# Editing a nanobody against a helical DUF883 protein

The surface this nanobody covers is helical, with charged and polar side chains lying beside a patch of leucines and alanines. It belongs to a DUF883 domain-containing protein from Nevskiaceae, and the sequence may be just one domain of that protein.

Target: MSQIETALHNNAQLVRLLRDEIGLQAHLLKEEARDRLAELDAGLDQMKAHLERAAVAGADVRREAEAAAGLLADSLREGYGRIRDALRS

Starting nanobody: QVQLVESGGGLVQAGGSLRLSCAASRSDLSIPSMGWYRQAPGKQRELVADIYSSGGANYADSVKGRFTIARDNAKNTAYLQMNSLKPEDTAVYYCNALLLGDSFILLWGQGTQVTVSS

Structure prediction before any mutation:
């Protein structure tokens, strides 16, 4: 597994840990934040799908699937992070 | 601001065909991935098909061999050709896109109803 593949999987794991942390207190979220959480959860499902494809694809599709997963992972970290921060206040 | 404009849905008899279109409101953007998800009442949204800018396409098992996804990168438009439609394909079909730019944007269309009657 290349350094790029390792970094992507570590980033994806960080996203999952953030989502799990939010899950402990998700019932405290107001409706706007709950709607945003649902959008982020759809994105998390997409990230997982791209990672699964990358694991079995040939080189061209693998690169694109990894790129898509990376974009999603970055956006999800920011979005979930904002929700987690809102819960700490 | 960027929007996805969906079209092509409707009512069709089982065995029939429909073609969905999804166009981004700007053609000057890089869109690494475009595709469709669908949602039947009371169910979660599920992947139908998506396609990368290179043309690499992916399909749900339930539609393989019946649906074909394609894209026109110059127009930032994706097309879903749905053949041999079944009542089980009845759902709202949502276009989806990942945009590349100064900030990442995950976009969803408003959805288009597809109804397949027996």
């Amino acid at each position: 597994m290349s350094q790029i593949e390792t970094a992507l999987h570590n980033n994806a794991q960080l996203v999952r840990l953030l989502r799990d942390e939010i899950g402990l207190q998700a019932h405290l979220l107001k409706e706007e934040a709950r709607d945003r959480l649902a959008e982020l959860d759809a994105g998390l499902d997409q990230m997982k799908a791209h990672l699964e494809r990358a694991a079995v694809a040939g080189a061209d599709v693998r690169r694109e699937a990894e790129a898509a997963a990376g974009l999603l992972a970055d956006s999800l970290r920011e979005g979930y992070g904002r929700i987690r921060d809102a819960l700490r206040s | 601001q960027v929007q996805l404009v969906e079209s092509g849905g409707g009512l069709v008899q089982a065995g029939g065909s429909l073609r969905l279109s999804c166009a981004a409101s700007r053609s000057d953007l890089s869109i690494p991935s475009m595709g469709w998800y669908r949602q039947a009442p009371g169910k979660q949204r599920e992947l139908v098909a998506d396609i990368y800018s290179s043309g690499g396409a992916n399909y749900a098992d339930s539609v393989k061999g019946r649906f074909t996804i394609a894209r026109d990168n110059a127009k930032n438009t994706a097309y879903l050709q749905m053949n041999s439609l079944k009542p089980e394909d009845t759902a709202v079909y949502y276009c989806n896109a990942l945009l590349l730019g100064d900030s990442f944007i995950l976009l969803w269309g408003q959805g288009t109803q597809v109804t397949v009657s027996s």

Every structure and verdict on binding here is a prediction, untested at the bench. Residues are numbered sequentially along each chain, not by an antibody scheme. Each mutant is built on and compared with the working design, the best so far.

## 1. What does Y52A do in CDR2?

Y52A ranks lower than the starting design. The binder's Tyr52 hydrogen-bonds to target His50 and Arg53 and rests against His50, Glu64 and Ala65. Alanine has neither the ring nor the hydroxyl, which probably explains why the mutant finds no reliable pose.

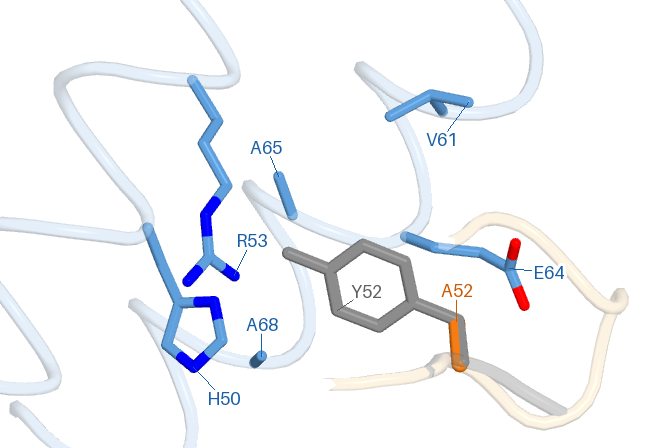
Y52A laid onto the earlier pose near target His50, Arg53 and Glu64, with the old side chain gray, the new one orange and target residues blue. Only one of the repeated predictions is pictured each time, with dashes for its possible hydrogen bonds; some don't hold up in repeat predictions, and the text doesn't count them.

## 2. How does S103P fare in CDR3?

S103P is predicted to be harmless, but brings no gain and is not kept. Neither serine nor proline touches the target steadily here.

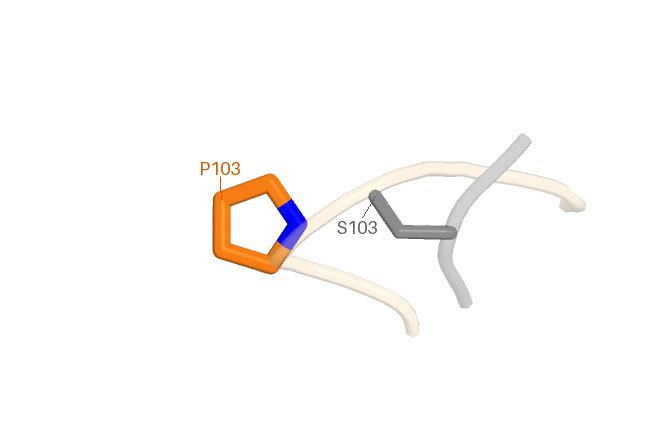
S103P, with the old binder laid onto the new pose and no target residue close enough to draw.

## 3. What happens with S54R/L100P/S103P?

This mutant is a better predicted binder and becomes the working design. In CDR2, Arg54 keeps serine's backbone hydrogen bond to target Glu64 and trades the side-chain bond for packing. In CDR3, Pro100 meets target Leu71 as leucine did, while Pro103 grazes target Arg36.

The binder also gains hydrogen bonds from framework Tyr37 to target Gln46 and from Ser53's backbone to target Glu64. The prolines may steady the loop, but no single edit can take the credit.

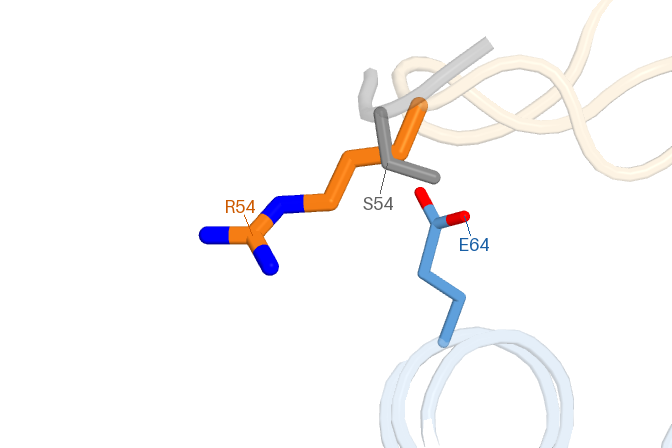
S54R beside target Glu64.

## 4. What comes of N58D in CDR2?

The calculation strongly disfavors N58D. The binder's Asn58 lies against target Arg53, so aspartate might seem a natural partner, yet no dependable pose emerges. Perhaps a second acid is unwelcome near the binder's Asp50, which already pairs with that arginine.

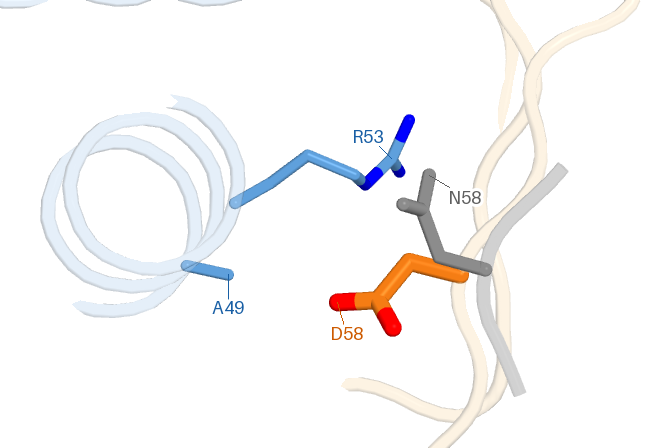
N58D near target Ala49 and Arg53.

## 5. How does CDR3 take N96H/P100V/L106R?

The mutant is less likely to bind, by the model. His96 preserves asparagine's hydrogen bond to target Gln46, but Val100 loses proline's hold on target Leu71. Leu106 sat against target Ala42 and Gln46; arginine instead meets Gly43 and Gln46 and hydrogen-bonds to the target's Glu39 backbone. The new bond evidently does not offset the other changes.

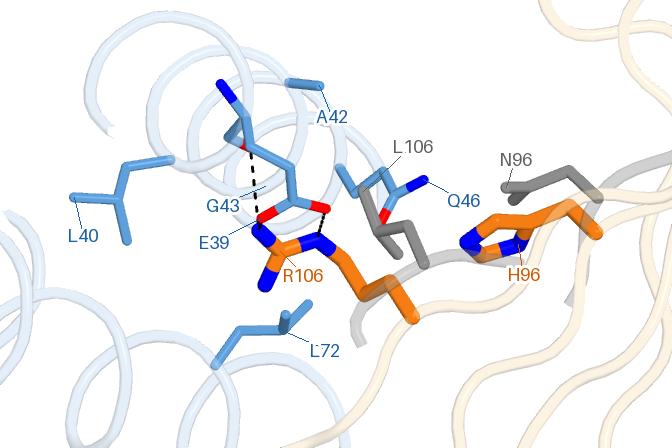
L106R and N96H near target Glu39, Ala42, Gly43 and Gln46.

## 6. What about G101D in CDR3?

G101D is predicted to be helpful and joins the working design. Glycine made a backbone hydrogen bond to target Ser75, whereas aspartate has no lasting contact. The contacts do not explain the gain, though replacing a flexible glycine could restrict the loop's shape.

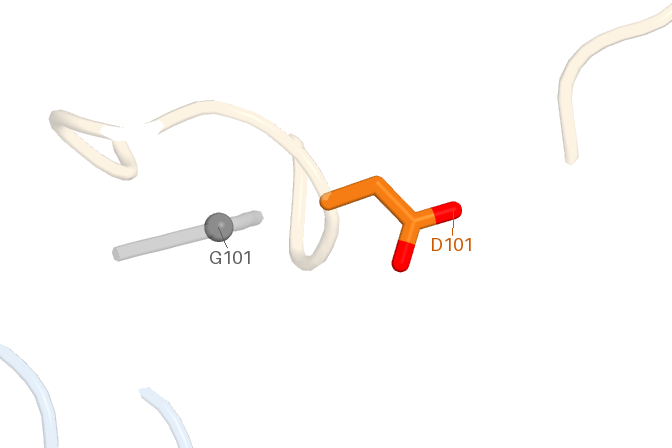
G101D, with no target residue near enough to show.

## 7. Where does S33A/N96L/L106F rank?

It ranks far lower. In CDR1, Ala33 loses serine's faint touch on target His50. In CDR3, Leu96 cannot hydrogen-bond to target Gln46 as asparagine did, and Phe106 shifts from target Ala42 and Gln46 to Gly43 and Leu72.

Binder Leu98 picks up target Leu71, but Pro100 loses it, and binder Tyr37 drops its bond to Gln46. Losing both bonds to that glutamine is a plausible cost, though the edits cannot be separated.

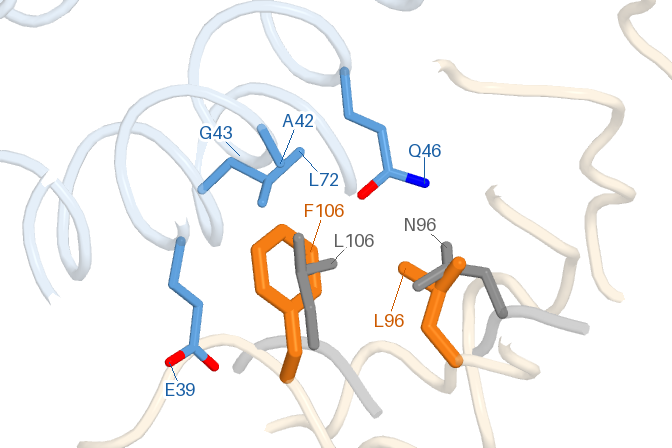
L106F and N96L near target Ala42, Gly43, Gln46 and Leu72.

## 8. What does Y52R change?

Y52R makes a much poorer predicted binder, without a reliable pose. Arginine can donate hydrogen bonds, but probably cannot copy the ring's fit against target His50, Val61, Glu64 and Ala65. It would also bring positive charge toward target Arg53.

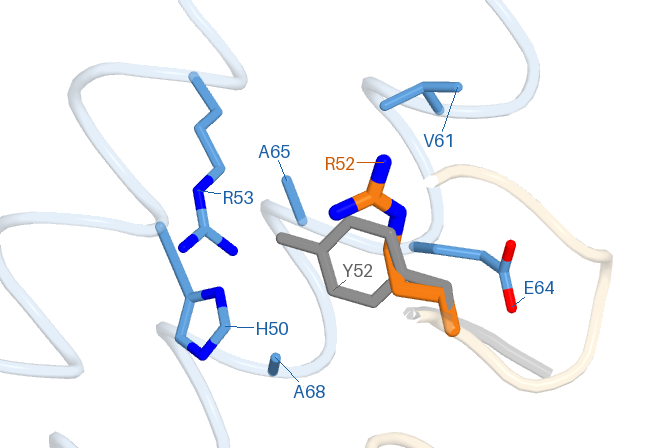
Y52R laid onto the earlier pose among target His50, Arg53, Val61, Glu64 and Ala65.

## 9. How does P100I compare?

P100I is strongly disfavored by the calculation. Isoleucine still reaches target Leu71, but binder Ile105 gives up target Leu72 and Ser75, and Phe104 takes its place. That rearrangement suggests proline matters for the shape of CDR3 as well as for its own contact.

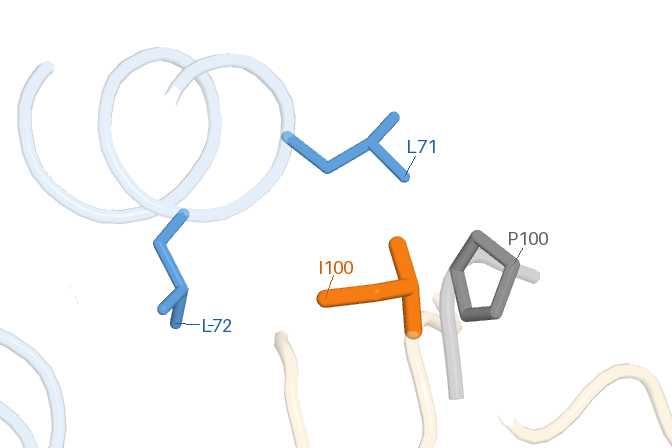
P100I beside target Leu71 and Leu72.

## 10. What does P32S do in CDR1?

With P32S the nanobody is far less likely to bind, by the model. Pro32 only brushes target Leu71, yet serine leaves no trustworthy pose. So light a contact hardly explains this, and proline may instead be holding CDR1 in shape.

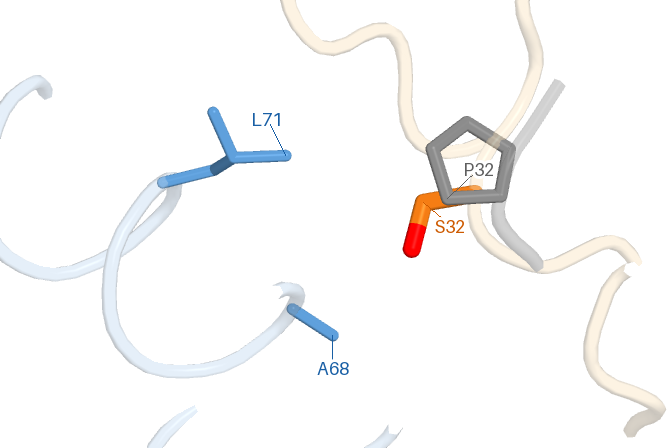
P32S near target Ala68 and Leu71.

## 11. What follows from D50S/F104N/I105L?

Together these edits are predicted to be very harmful. In CDR2, Ser50 forfeits aspartate's salt bridge to target Arg53, and binder Tyr52 also loses its bond to that arginine. In CDR3, Phe104 lay against target Arg36 and Glu39, while asparagine just skims target Ser75.

Leu105 keeps isoleucine's contacts with target Leu72 and Ser75 and adds Leu71, but binder Leu106 leaves target Ala42. The salt bridge is a likely culprit, though its loss is not tested alone.

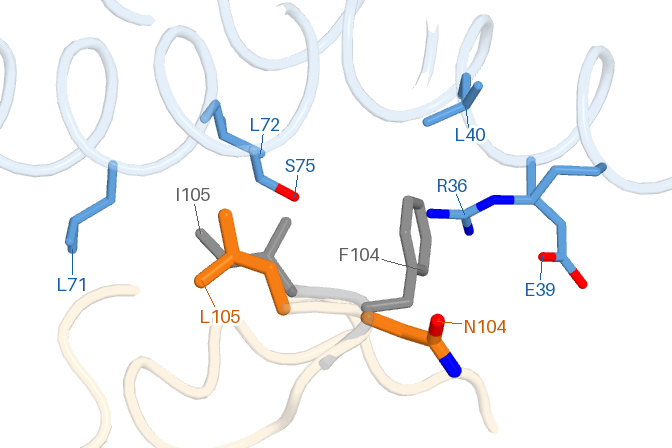
I105L and F104N near target Arg36, Glu39, Leu71, Leu72 and Ser75.

## 12. How does I105M fare?

I105M ranks about level with the working design and is set aside. Methionine covers target Leu72 and Ser75 as isoleucine does, suggesting room for more than one nonpolar shape.

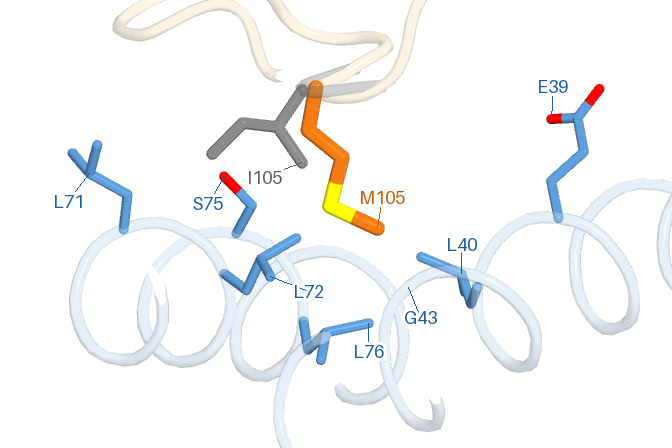
I105M near target Leu71, Leu72 and Ser75.

## 13. And I105Q?

I105Q ranks far lower. Glutamine is about methionine's size, but makes no steady contact, probably because its polar amide suits the target's leucine patch poorly. Binder Phe104 picks up target Ser75, while Pro100 and Leu106 lose target Leu71 and Ala42, respectively.

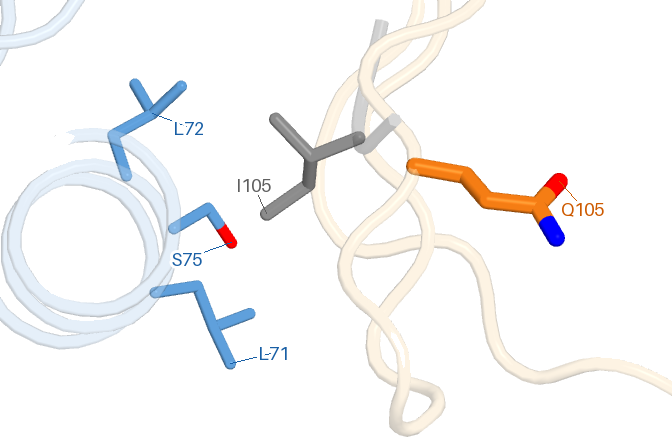
I105Q near target Leu71, Leu72 and Ser75.

## 14. What comes of P32G?

The calculation weighs heavily against P32G. Proline's light touch on target Leu71 gives way to no credible pose. Glycine is the most flexible residue, so this fits the idea that CDR1 needs a restrained backbone here.

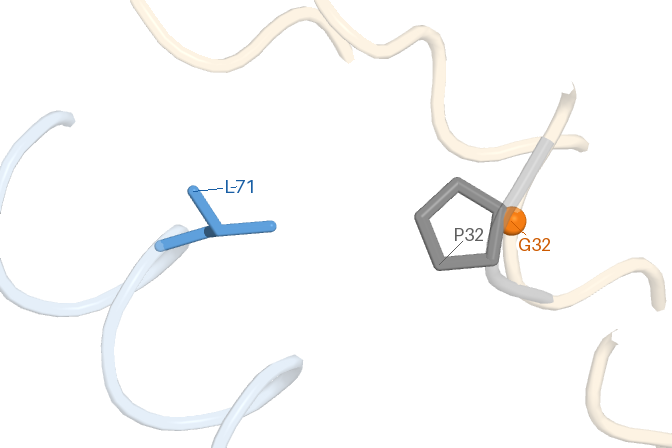
P32G laid onto the earlier pose beside target Leu71.

## 15. What does F104Y change?

F104Y is predicted to be neutral and is not carried forward. Phenylalanine packs against target Arg36 and Glu39, while tyrosine only grazes them, so close contact there seems dispensable.

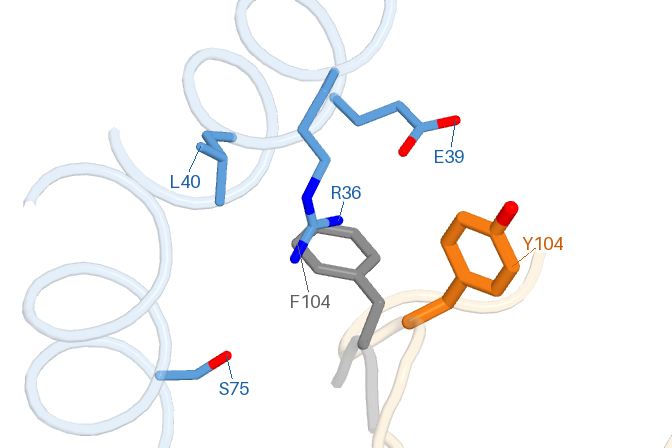
F104Y near target Arg36, Glu39, Leu40 and Ser75.

## 16. Where does I105P rank?

I105P ranks higher and enters the working design. Proline keeps isoleucine's contact with target Ser75 and swaps Leu72 for Leu71. Binder Leu98 gains target Leu71 and Phe104 gains target Gly43 and Ser75, while Leu106 loses target Ala42. A nonpolar ring that also limits backbone motion may help seat its neighbors.

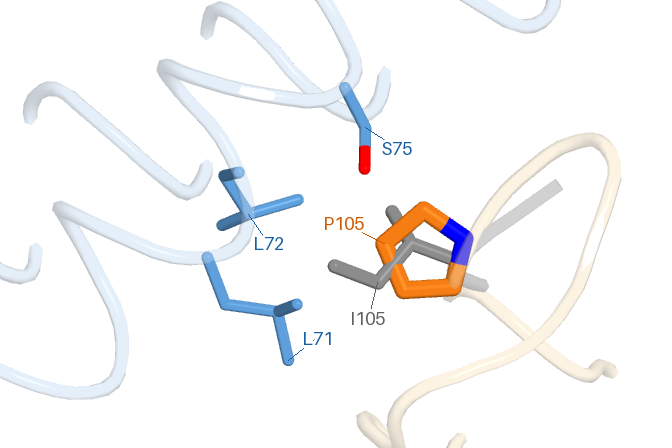
I105P against target Leu71, Leu72 and Ser75.

## 17. What happens with S33T/Y52E/L106I?

This mutant is a far poorer predicted binder, with no dependable pose. Before the edits, Ser33 brushed target His50, Leu106 rested on target Gln46 and Leu72, and Tyr52 bonded to target His50 and Arg53. Glutamate removes the ring and brings negative charge near target Glu64. The earlier edits to Tyr52 make it the main suspect, without clearing the other two.

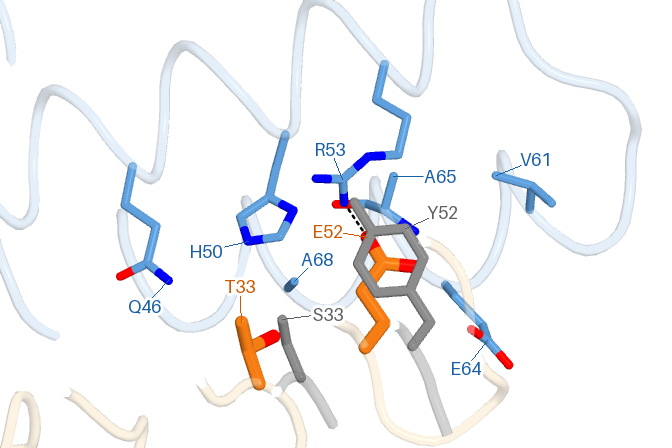
Y52E and S33T near target Gln46, His50, Arg53 and Glu64.

## 18. How does CDR1 take P32K?

P32K is predicted to be very harmful. Proline now just touches target Glu64, but lysine forms no salt bridge there and only skims target Leu71. Binder Pro100 and Leu106 lose target Leu71 and Leu72, respectively, hinting that this position also supports CDR3.

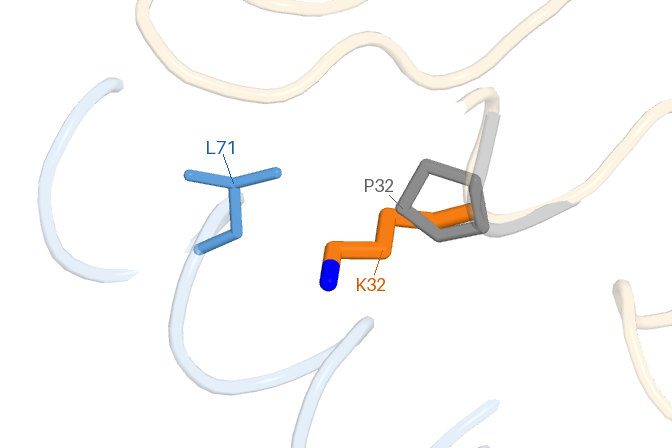
P32K beside target Leu71.

## 19. What about S53K in CDR2?

S53K leaves predicted binding about unchanged and is not kept. Lysine loses serine's side-chain hydrogen bond to target Glu64 but retains the backbone one, which may be the more important of the two.

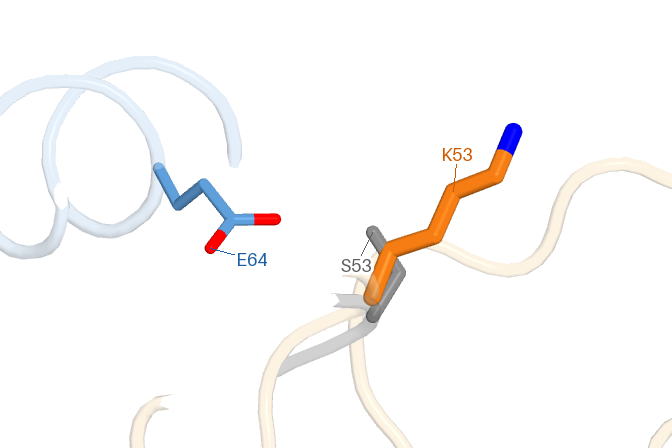
S53K beside target Glu64.

## The resulting design

The best design carries S54R/L100P/G101D/S103P/I105P. It ranks far above the start, and its predicted interface is confident.

Final nanobody: QVQLVESGGGLVQAGGSLRLSCAASRSDLSIPSMGWYRQAPGKQRELVADIYSRGGANYADSVKGRFTIARDNAKNTAYLQMNSLKPEDTAVYYCNALLPDDPFPLLWGQGTQVTVSS

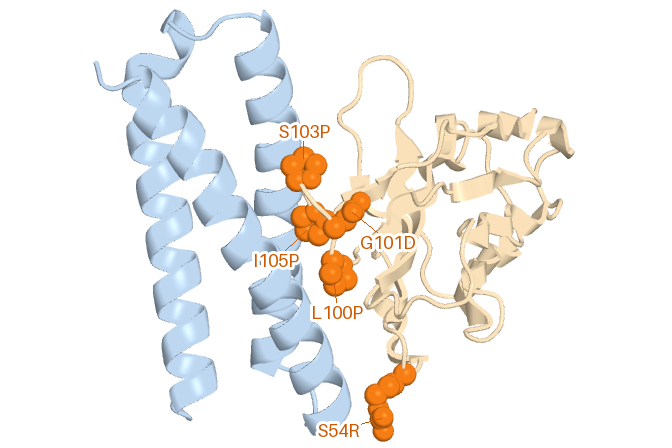
The final complex, with the target pale blue, the binder pale orange and side chains that differ from the start as orange spheres.

## What does this target want from a binder?

On the polar side, the predictions favor an aromatic hydrogen-bonder, Tyr52, reaching target His50 and Arg53, with acidic Asp50 and neutral Asn58 also meeting that arginine. Binder positions 53 and 54 hold target Glu64 through backbone bonds and allow some side-chain variety. Polar Tyr37 and Asn96 hydrogen-bond to target Gln46.

Around target Leu71, Leu72 and Ser75, the predictions favor nonpolar CDR3 side chains: Leu98, Pro100, an aromatic ring at 104, Pro105 and Leu106. They also favor Pro32 and Asp101, possibly for loop shape, since neither makes much contact.

They disfavor replacing the binder's Tyr52 or Pro32, and putting aspartate at 58, isoleucine at 100 or glutamine at 105. Removing the Asp50 salt bridge or the bonds to target Gln46 also looks risky, though that evidence comes only from combined edits.